A tyrosine on a helix, followed closely by a leucine and two aspartates, marks the site studied here on a TIGR04540 family protein from Clostridia. A second helical stretch adds a leucine and a valine among charged residues. The binder is a nanobody (VHH). Every structure and binding effect described here is a computational prediction, not a measurement.

Target sequence: MRKVYKNPKELATCLKDLVDLYLDDLMTYEKLEEKVSKIVEANKNSIYKNEVINTKLANVLGDLRIDVINKIVKEKN

Starting nanobody: EVQLLESGGGLVQPGGSLRLSCAASGFPVEYFRMSWVRQAPGKGPEWVSAIEYGTGSTDYADSVKGRFTISRDNSKNTLYLQMNSLRAEDTAVYYCAKHRYHRPYIPRFRGQGTLVTVSS

In silico complex, binder last:
């Protein structure tokens, strides 16, 4: 898994796939939190605009995955 | 760890009402499709009702429509089944179930169940 993503679709797909493993009971919340936190830290300005996940990523992720990601980020801050 | 604990079952007369509860731990109930399934003595499991993740759209088996209401309280992380106008054929062990995102019509986890007996 790469740490830094330059392509927004690849970044969004990476986050989508991680969250889907959790939503399908193939990954624990603790492991998801670890992996998502590392990706968000390395790509924060590409993911967030004005503290909201930007539209390009949001269109791929959907509301449920956005809520999961935002909860993880809020808990780490 | 995912845990589901059903409660609220008991003996009730026909025409009566019960409210079942399912206390969930280890996951937020609003993130997953949740359902009630029942199993009458000597029969296979029967799907009763489901509530979808997020918006909470509900669906019911024809046998219970208009009599049963599924709901959830996200602040208590609890799923409910309000059962009204109970009939003898509603006698069963009732289980709540958690579904997977990509296998939404196959329950993944269920609790130990709570017995509902509808008898004169």
């Amino acid at each position: 898994m790469r740490k830094v993503y330059k392509n927004p679709k690849e970044l969004a797909t990476c986050l989508k796939d991680l969250v889907d493993l959790y939503l399908d009971d193939l990954m624990t919340y603790e492991k998801l939190e670890e992996k998502v936190s590392k990706i968000v830290e390395a790509n924060k300005n590409s993911i967030y605009k004005n503290e909201v996940i930007n539209t390009k990523l949001a269109n791929v992720l959907g509301d449920l995955r956005i809520d999961v990601i935002n909860k993880i980020v809020k808990e780490k801050n | 760890e995912v845990q589901l604990l059903e409660s609220g079952g008991g003996l009730v007369q026909p025409g009566g009402s019960l409210r079942l509860s399912c206390a969930a731990s280890g996951f937020p109930v609003e993130y997953f499709r949740m359902s009630w399934v029942r199993q009458a003595p000597g029969k296979g499991p029967e799907w009763v009702s489901a509530i979808e993740y997020g918006t909470g759209s509900t669906d019911y088996a024809d046998s219970v429509k208009g009599r049963f209401t599924i709901s959830r309280d996200n602040s208590k992380n609890t799923l409910y089944l309000q059962m009204n106008s109970l009939r003898a054929e509603d006698t069963a062990v009732y289980y709540c179930a958690k579904h997977r995102y990509h296998r939404p019509y196959i329950p993944r986890f269920r609790g130990q169940g709570t017995l509902v007996t509808v008898s004169s």

Residues are numbered sequentially along each chain, not by an antibody scheme. In the starting model, CDR1 lies across target Tyr22, Leu23, Leu64 and Val68, CDR2 meets Leu64, and CDR3 reaches both leucines and the acidic group of Asp20, Asp24 and Asp25. All substitutions are in the nanobody. Each variant is made from and compared with the current lead, initially the starting design.

Phe32Leu replaces a CDR1 ring that rests against target Tyr22 and Leu23. The substitution is expected to weaken binding. The variant has no reliably modelled position on the target, so its contacts are unknown. Leucine keeps the hydrophobic character, which suggests that the flat ring itself matters here.

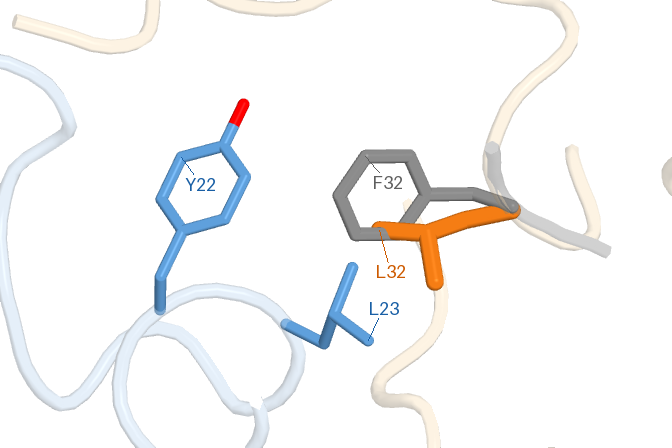
Phe32Leu beside target Tyr22 and Leu23, with the old side chain in gray, the new one in orange and target residues in blue. These views use one predicted model apiece and draw its polar contacts as dashes; the text counts only contacts that most of the models share.

Phe32Trp puts a larger aromatic group at the same contact with target Tyr22 and Leu23. Against the current lead, this variant is predicted to bind more weakly. Its placement is also uncertain. The fused rings may be too bulky for a space that accommodates a single ring, and Phe32 stays.

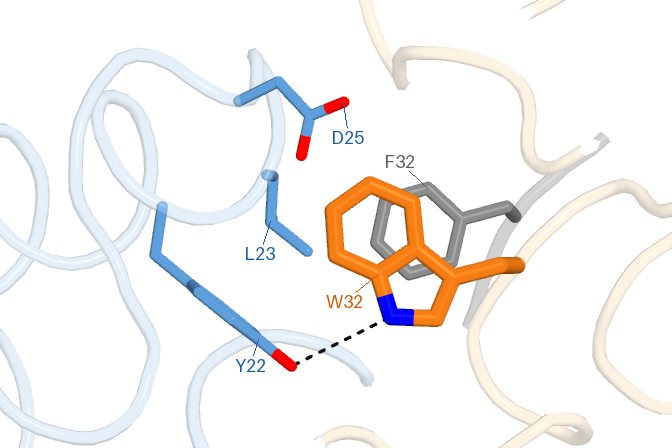
Phe32Trp with target Tyr22, Leu23 and Asp25.

Arg100Asp reverses the charge of a CDR3 residue lying against target Asp24. With it installed, the nanobody is modelled as an inferior binder. No dependable complex emerges, but a plausible cause is the exchange of attraction for repulsion beside target Asp24 and Asp25.

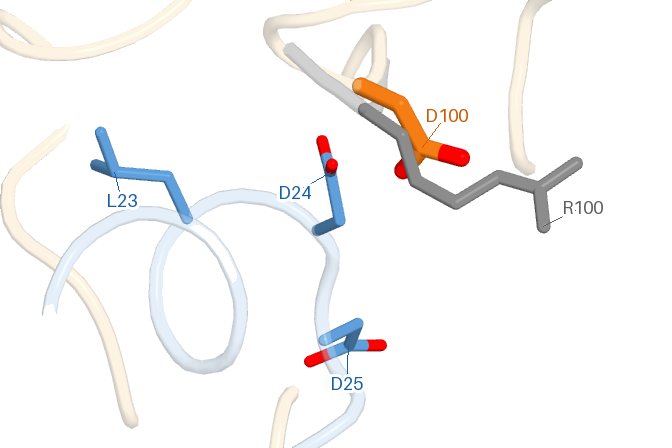
Arg100Asp with target Leu23, Asp24 and Asp25.

Arg108Asn shortens and neutralizes another CDR3 arginine, one that only grazes target Asp25. It is expected to reduce affinity. The new contacts cannot be assigned with confidence. Because opposite charges attract without close packing, the arginine may contribute more than its marginal contact suggests.

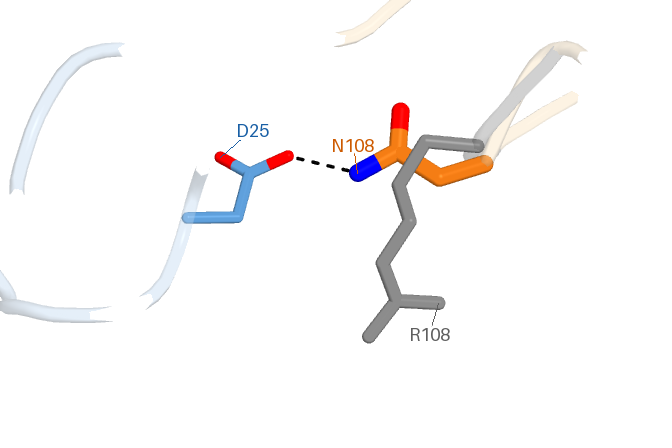
Arg108Asn near target Asp25.

Arg100Tyr exchanges the arginine next to target Asp24 for a neutral aromatic residue. Compared with the current lead, the variant has weaker computed binding, and its bound geometry is unresolved. Since both acidic and neutral replacements fall short, loss of positive charge is the simplest shared explanation. The starting design remains the current lead.

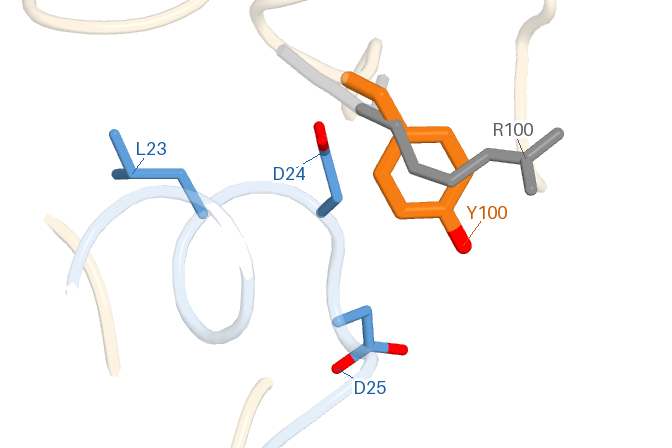
Arg100Tyr with target Leu23, Asp24 and Asp25.

Pro28His changes a CDR1 proline that makes only glancing contact with target Tyr22 and Lys71. With histidine installed, the nanobody is predicted to be a superior binder. His28 forms a backbone hydrogen bond with target Tyr22 and lies against Tyr29 and Lys71. Nearby, binder Phe27 now meets target Tyr22, and binder Tyr31 extends its contacts to target Asp67 and Lys71. Replacing the constrained proline with a polar aromatic residue probably lets the whole loop sit closer. Pro28His is carried forward.

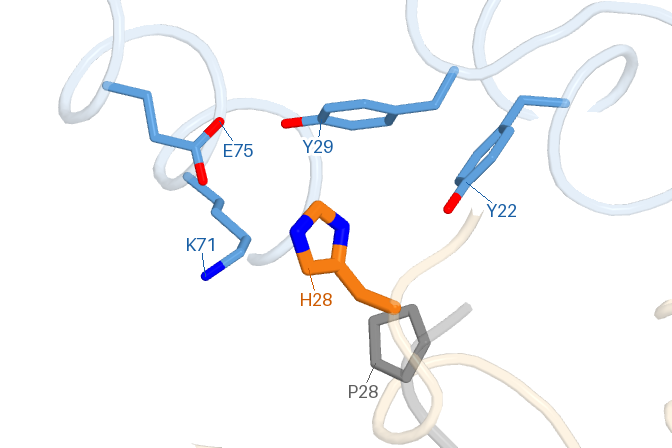
Pro28His among target Tyr22, Tyr29, Lys71 and Glu75.

His28Lys places a flexible, positive side chain where histidine engages target Tyr22, Tyr29 and Lys71. It is expected to weaken binding greatly. The model gives no trustworthy arrangement for this variant. Lysine lacks the compact ring and may be repelled by target Lys71, despite the nearby Glu75.

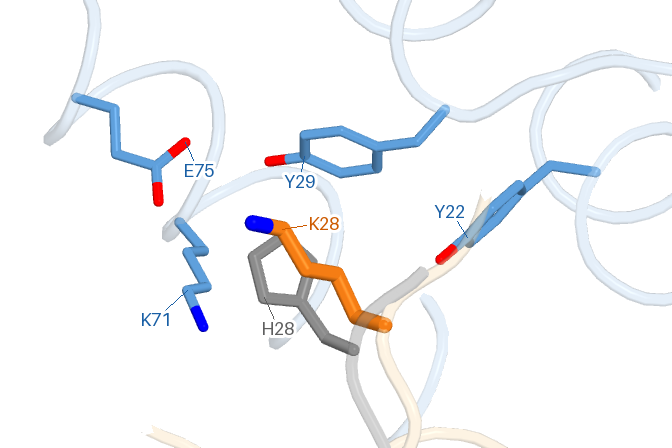
His28Lys among target Tyr22, Tyr29, Lys71 and Glu75.

Tyr101Gly removes a CDR3 side chain that contacts target Leu23 and Leu64. This tyrosine also pairs its main chain with that of Leu23 and makes a backbone hydrogen bond with target Asp24. Relative to the current lead, the variant is predicted to bind far more weakly, and it cannot be placed reliably. Glycine presumably leaves the leucines uncovered and loosens the loop.

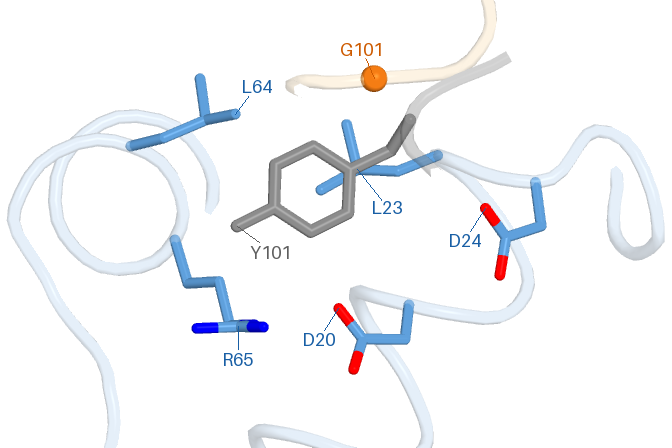
Tyr101Gly with target Asp20, Leu23, Asp24, Leu64 and Arg65.

Tyr31Phe takes the hydroxyl off a CDR1 ring that touches target Leu64, Asp67, Val68 and Lys71. The resulting nanobody is computed to be a better binder. Phenylalanine touches the same residues, so the contacts alone do not explain the gain. A ring without a hydroxyl may be easier to bury against the leucine and valine. The current lead becomes Pro28His+Tyr31Phe.

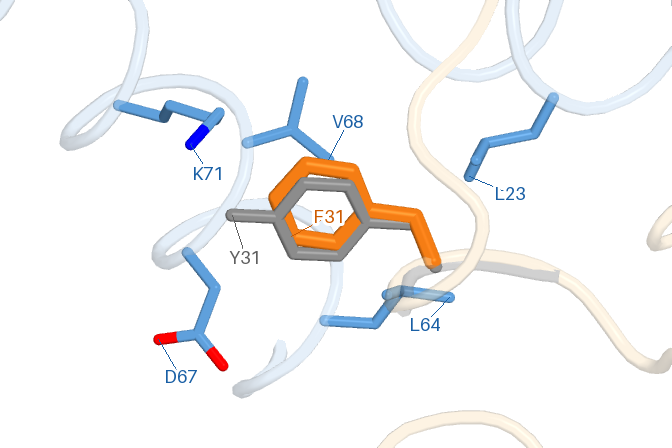
Tyr31Phe with target Leu23, Leu64, Asp67, Val68 and Lys71.

His28Arg replaces the histidine that meets target Tyr22, Tyr29 and Lys71 with a longer residue ending in a flat, charged group. It is expected to lower affinity sharply, and no credible binding geometry results. Together with the lysine variant, this suggests that long, positive side chains fit poorly beside target Lys71.

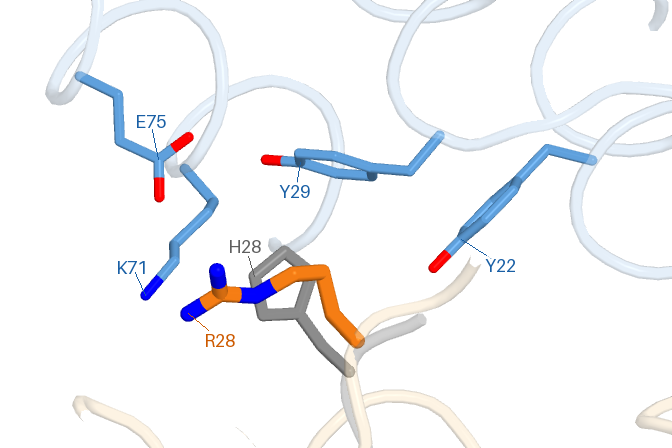
His28Arg among target Tyr22, Tyr29, Lys71 and Glu75.

Phe32His introduces a polar ring where phenylalanine leans on target Tyr22 and Leu23. The variant and the current lead are predicted to bind about equally. Histidine preserves both contacts and adds a hydrogen bond to Tyr22, which may just repay the cost of burying a polar group. Unlike leucine and tryptophan, it shares phenylalanine's single flat ring, the likely requirement here. The current lead keeps Phe32.

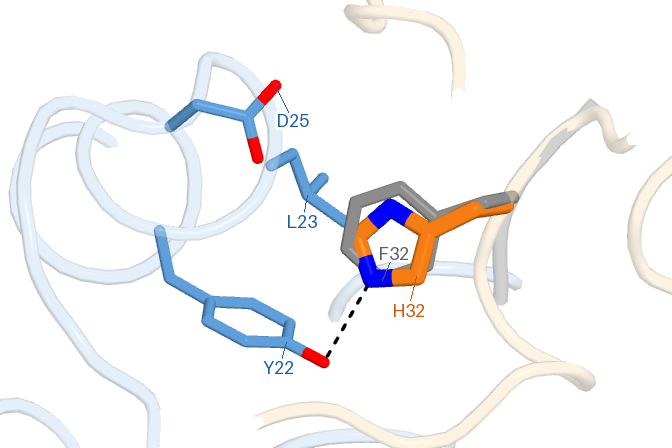
Phe32His with target Tyr22, Leu23 and Asp25.

Tyr101His shrinks the CDR3 ring that spans target Leu23 and Leu64, at a residue with backbone hydrogen bonds to Leu23 and Asp24. With this substitution, the nanobody is modelled as a far inferior binder. His101 retains the packing and main-chain pairing with Leu23 but loses Leu64 and the bond to Asp24. A new hydrogen bond from binder His28 to target Glu75 does not compensate. Histidine seems too small or too polar to bridge the leucines.

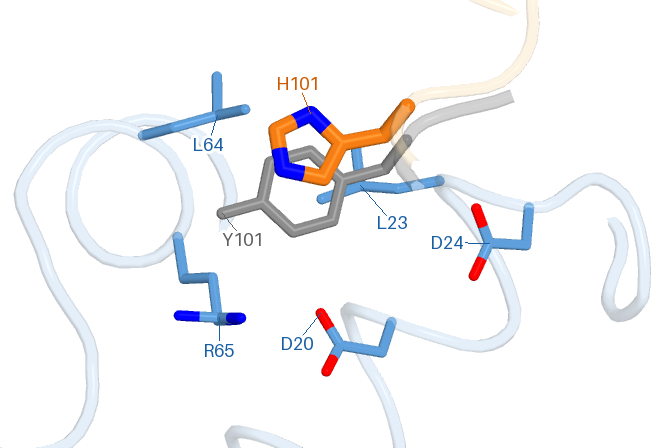
Tyr101His with target Asp20, Leu23, Asp24, Leu64 and Arg65.

Tyr53Pro alters the CDR2 residue that sits against target Leu64. It is expected to improve binding. Proline keeps that contact and adds no other, leaving the cause unclear. Its compact, rigid ring may hold the loop in a suitable shape while still presenting a nonpolar surface. The current lead is now Pro28His+Tyr31Phe+Tyr53Pro.

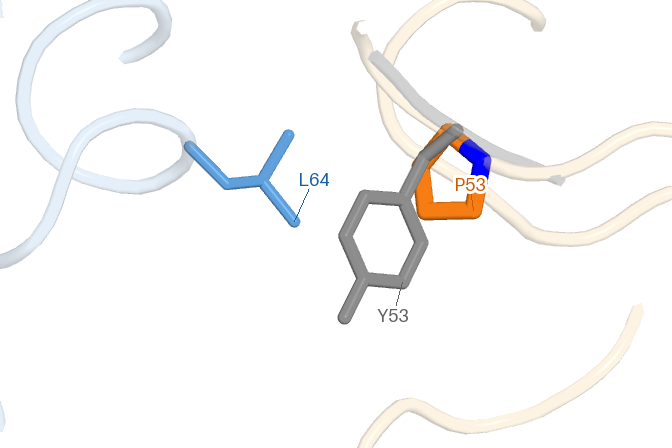
Tyr53Pro beside target Leu64.

Phe109Lys puts a positive charge in place of a CDR3 ring adjoining target Asp25. Set against the current lead, the variant has about the same predicted affinity. The lysine makes no persistent target contact, while binder Arg108 forms a salt bridge with Asp25. That pairing may offset the lost packing. The substitution is not retained.

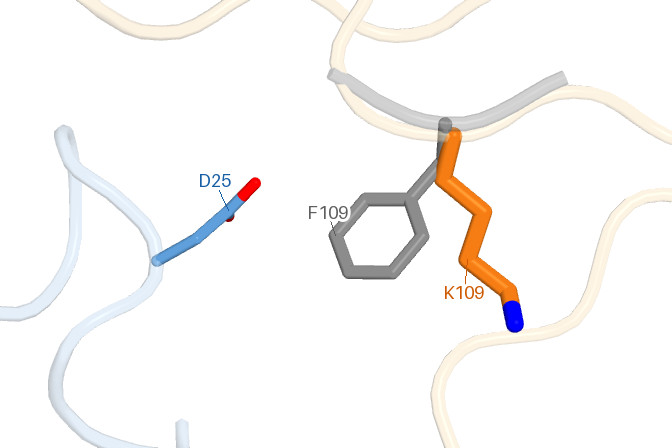
Phe109Lys near target Asp25.

Phe31Val swaps the ring covering target Leu64, Asp67, Val68 and Lys71 for a small branched group. With valine in place, the nanobody is predicted to be a much poorer binder. Of these contacts, only Val68 remains. Hydrophobicity is apparently insufficient without the reach to span successive turns of the helix.

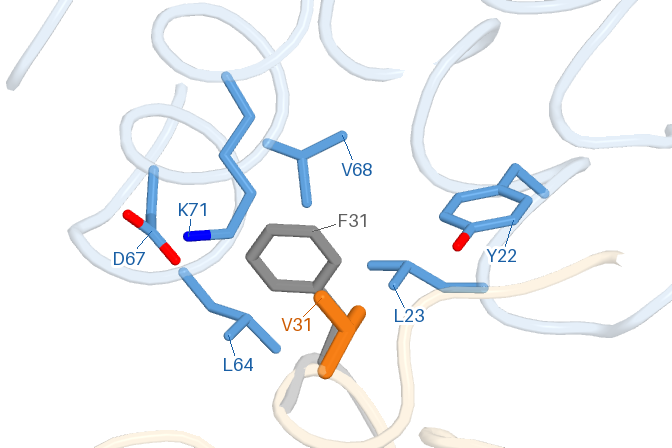
Phe31Val with target Tyr22, Leu23, Leu64, Asp67, Val68 and Lys71.

Phe31His offers a smaller, polar ring to the same surface of target Leu64, Asp67, Val68 and Lys71. It is expected to weaken binding greatly. Histidine touches target Tyr22 and Val68 and hydrogen-bonds to Tyr22, but gives up Leu64, Asp67 and Lys71. Broad nonpolar coverage of this helix appears more valuable than the added bond, and Phe31 stays.

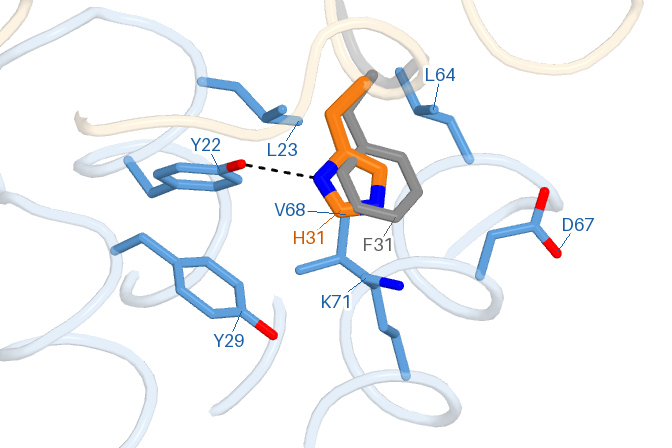
Phe31His with target Tyr22, Leu23, Tyr29, Leu64, Asp67, Val68 and Lys71.

Tyr101Gly recurs, now in a nanobody carrying Phe31 and Pro53, and again replaces the residue engaging target Leu23, Asp24 and Leu64. Versus the current lead, its computed binding is far weaker. Glycine keeps only the main-chain hydrogen bond with Leu23. Binder Arg100 and Phe109 also lose contact with target Asp25, and binder His102 loses its backbone hydrogen bond with Asp24, although binder Arg108 gains a salt bridge to Asp25. These wider losses suggest that the tyrosine helps seat the rest of CDR3.

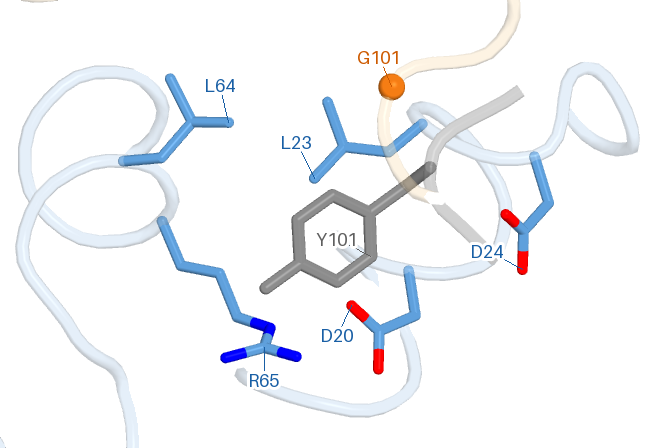
Tyr101Gly shown against target Asp20, Leu23, Asp24, Leu64 and Arg65.

Gly26Phe adds a large ring at a CDR1 position that just brushes target Tyr29. With it installed, the nanobody is predicted to be a roughly equivalent binder. The contact with Tyr29 remains marginal, so the added bulk probably lies outside the interface. The current lead keeps glycine.

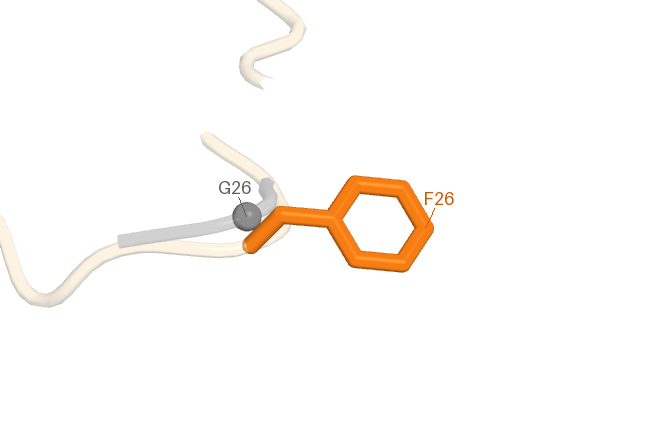
Gly26Phe, with no target residue close enough to be drawn.

Pro53Met replaces the CDR2 proline resting on target Leu64 with a long, flexible side chain. It is expected to cause a large loss of affinity. Methionine holds no stable contact with the target. Both tyrosine and proline reach Leu64, so a ring may maintain this contact more readily than a mobile chain. Pro53 is kept.

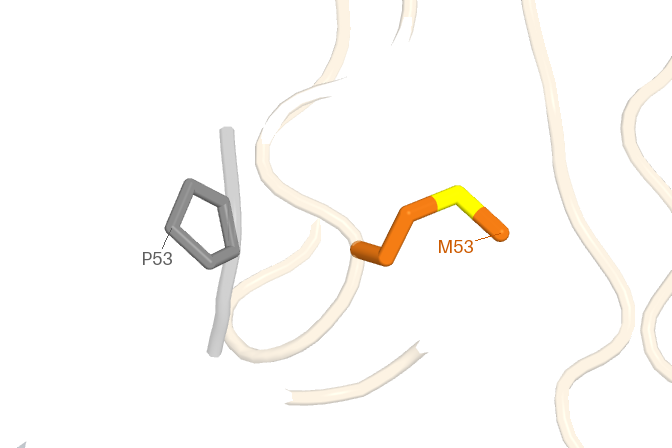
Pro53Met, with the old binder laid onto the new pose and no target residue close enough to be drawn.

The best design of the series is Pro28His+Tyr31Phe+Tyr53Pro. It is predicted to bind far better than the starting nanobody, and its interface is modelled with confidence.

Final nanobody: EVQLLESGGGLVQPGGSLRLSCAASGFHVEFFRMSWVRQAPGKGPEWVSAIEPGTGSTDYADSVKGRFTISRDNSKNTLYLQMNSLRAEDTAVYYCAKHRYHRPYIPRFRGQGTLVTVSS

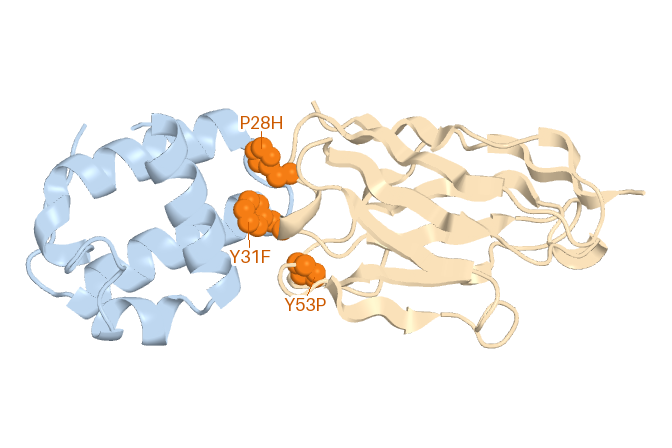
The final complex, with the target in pale blue, the nanobody in pale orange and the side chains from Pro28His+Tyr31Phe+Tyr53Pro as orange spheres.

The predictions favor a binder that covers the target's nonpolar patch with rings of suitable size. Binder Tyr101 bridges target Leu23 and Leu64 while making backbone hydrogen bonds, and position 31 does best with phenylalanine spanning target Leu64 to Lys71. Position 32 suits a single aromatic ring, phenylalanine or histidine, against target Tyr22 and Leu23. Among the residues tried, histidine is preferred at position 28, beside target Tyr22, Tyr29 and Lys71, and proline at position 53, against Leu64.

Facing the target's aspartates, the predictions favor keeping binder Arg100 and Arg108. The final model also has salt bridges from binder Lys98 to target Asp25 and from binder Glu30 to target Lys71, and hydrogen bonds between binder His102 and target Asp24, although no variant tests these positions. Binder positions 26 and 109 each tolerate the one substitution tried, without predicted benefit. The changes to avoid are smaller side chains at 31 or 101, long positive ones at 28, leucine or tryptophan at 32, methionine at 53, and loss of positive charge at 100 or 108.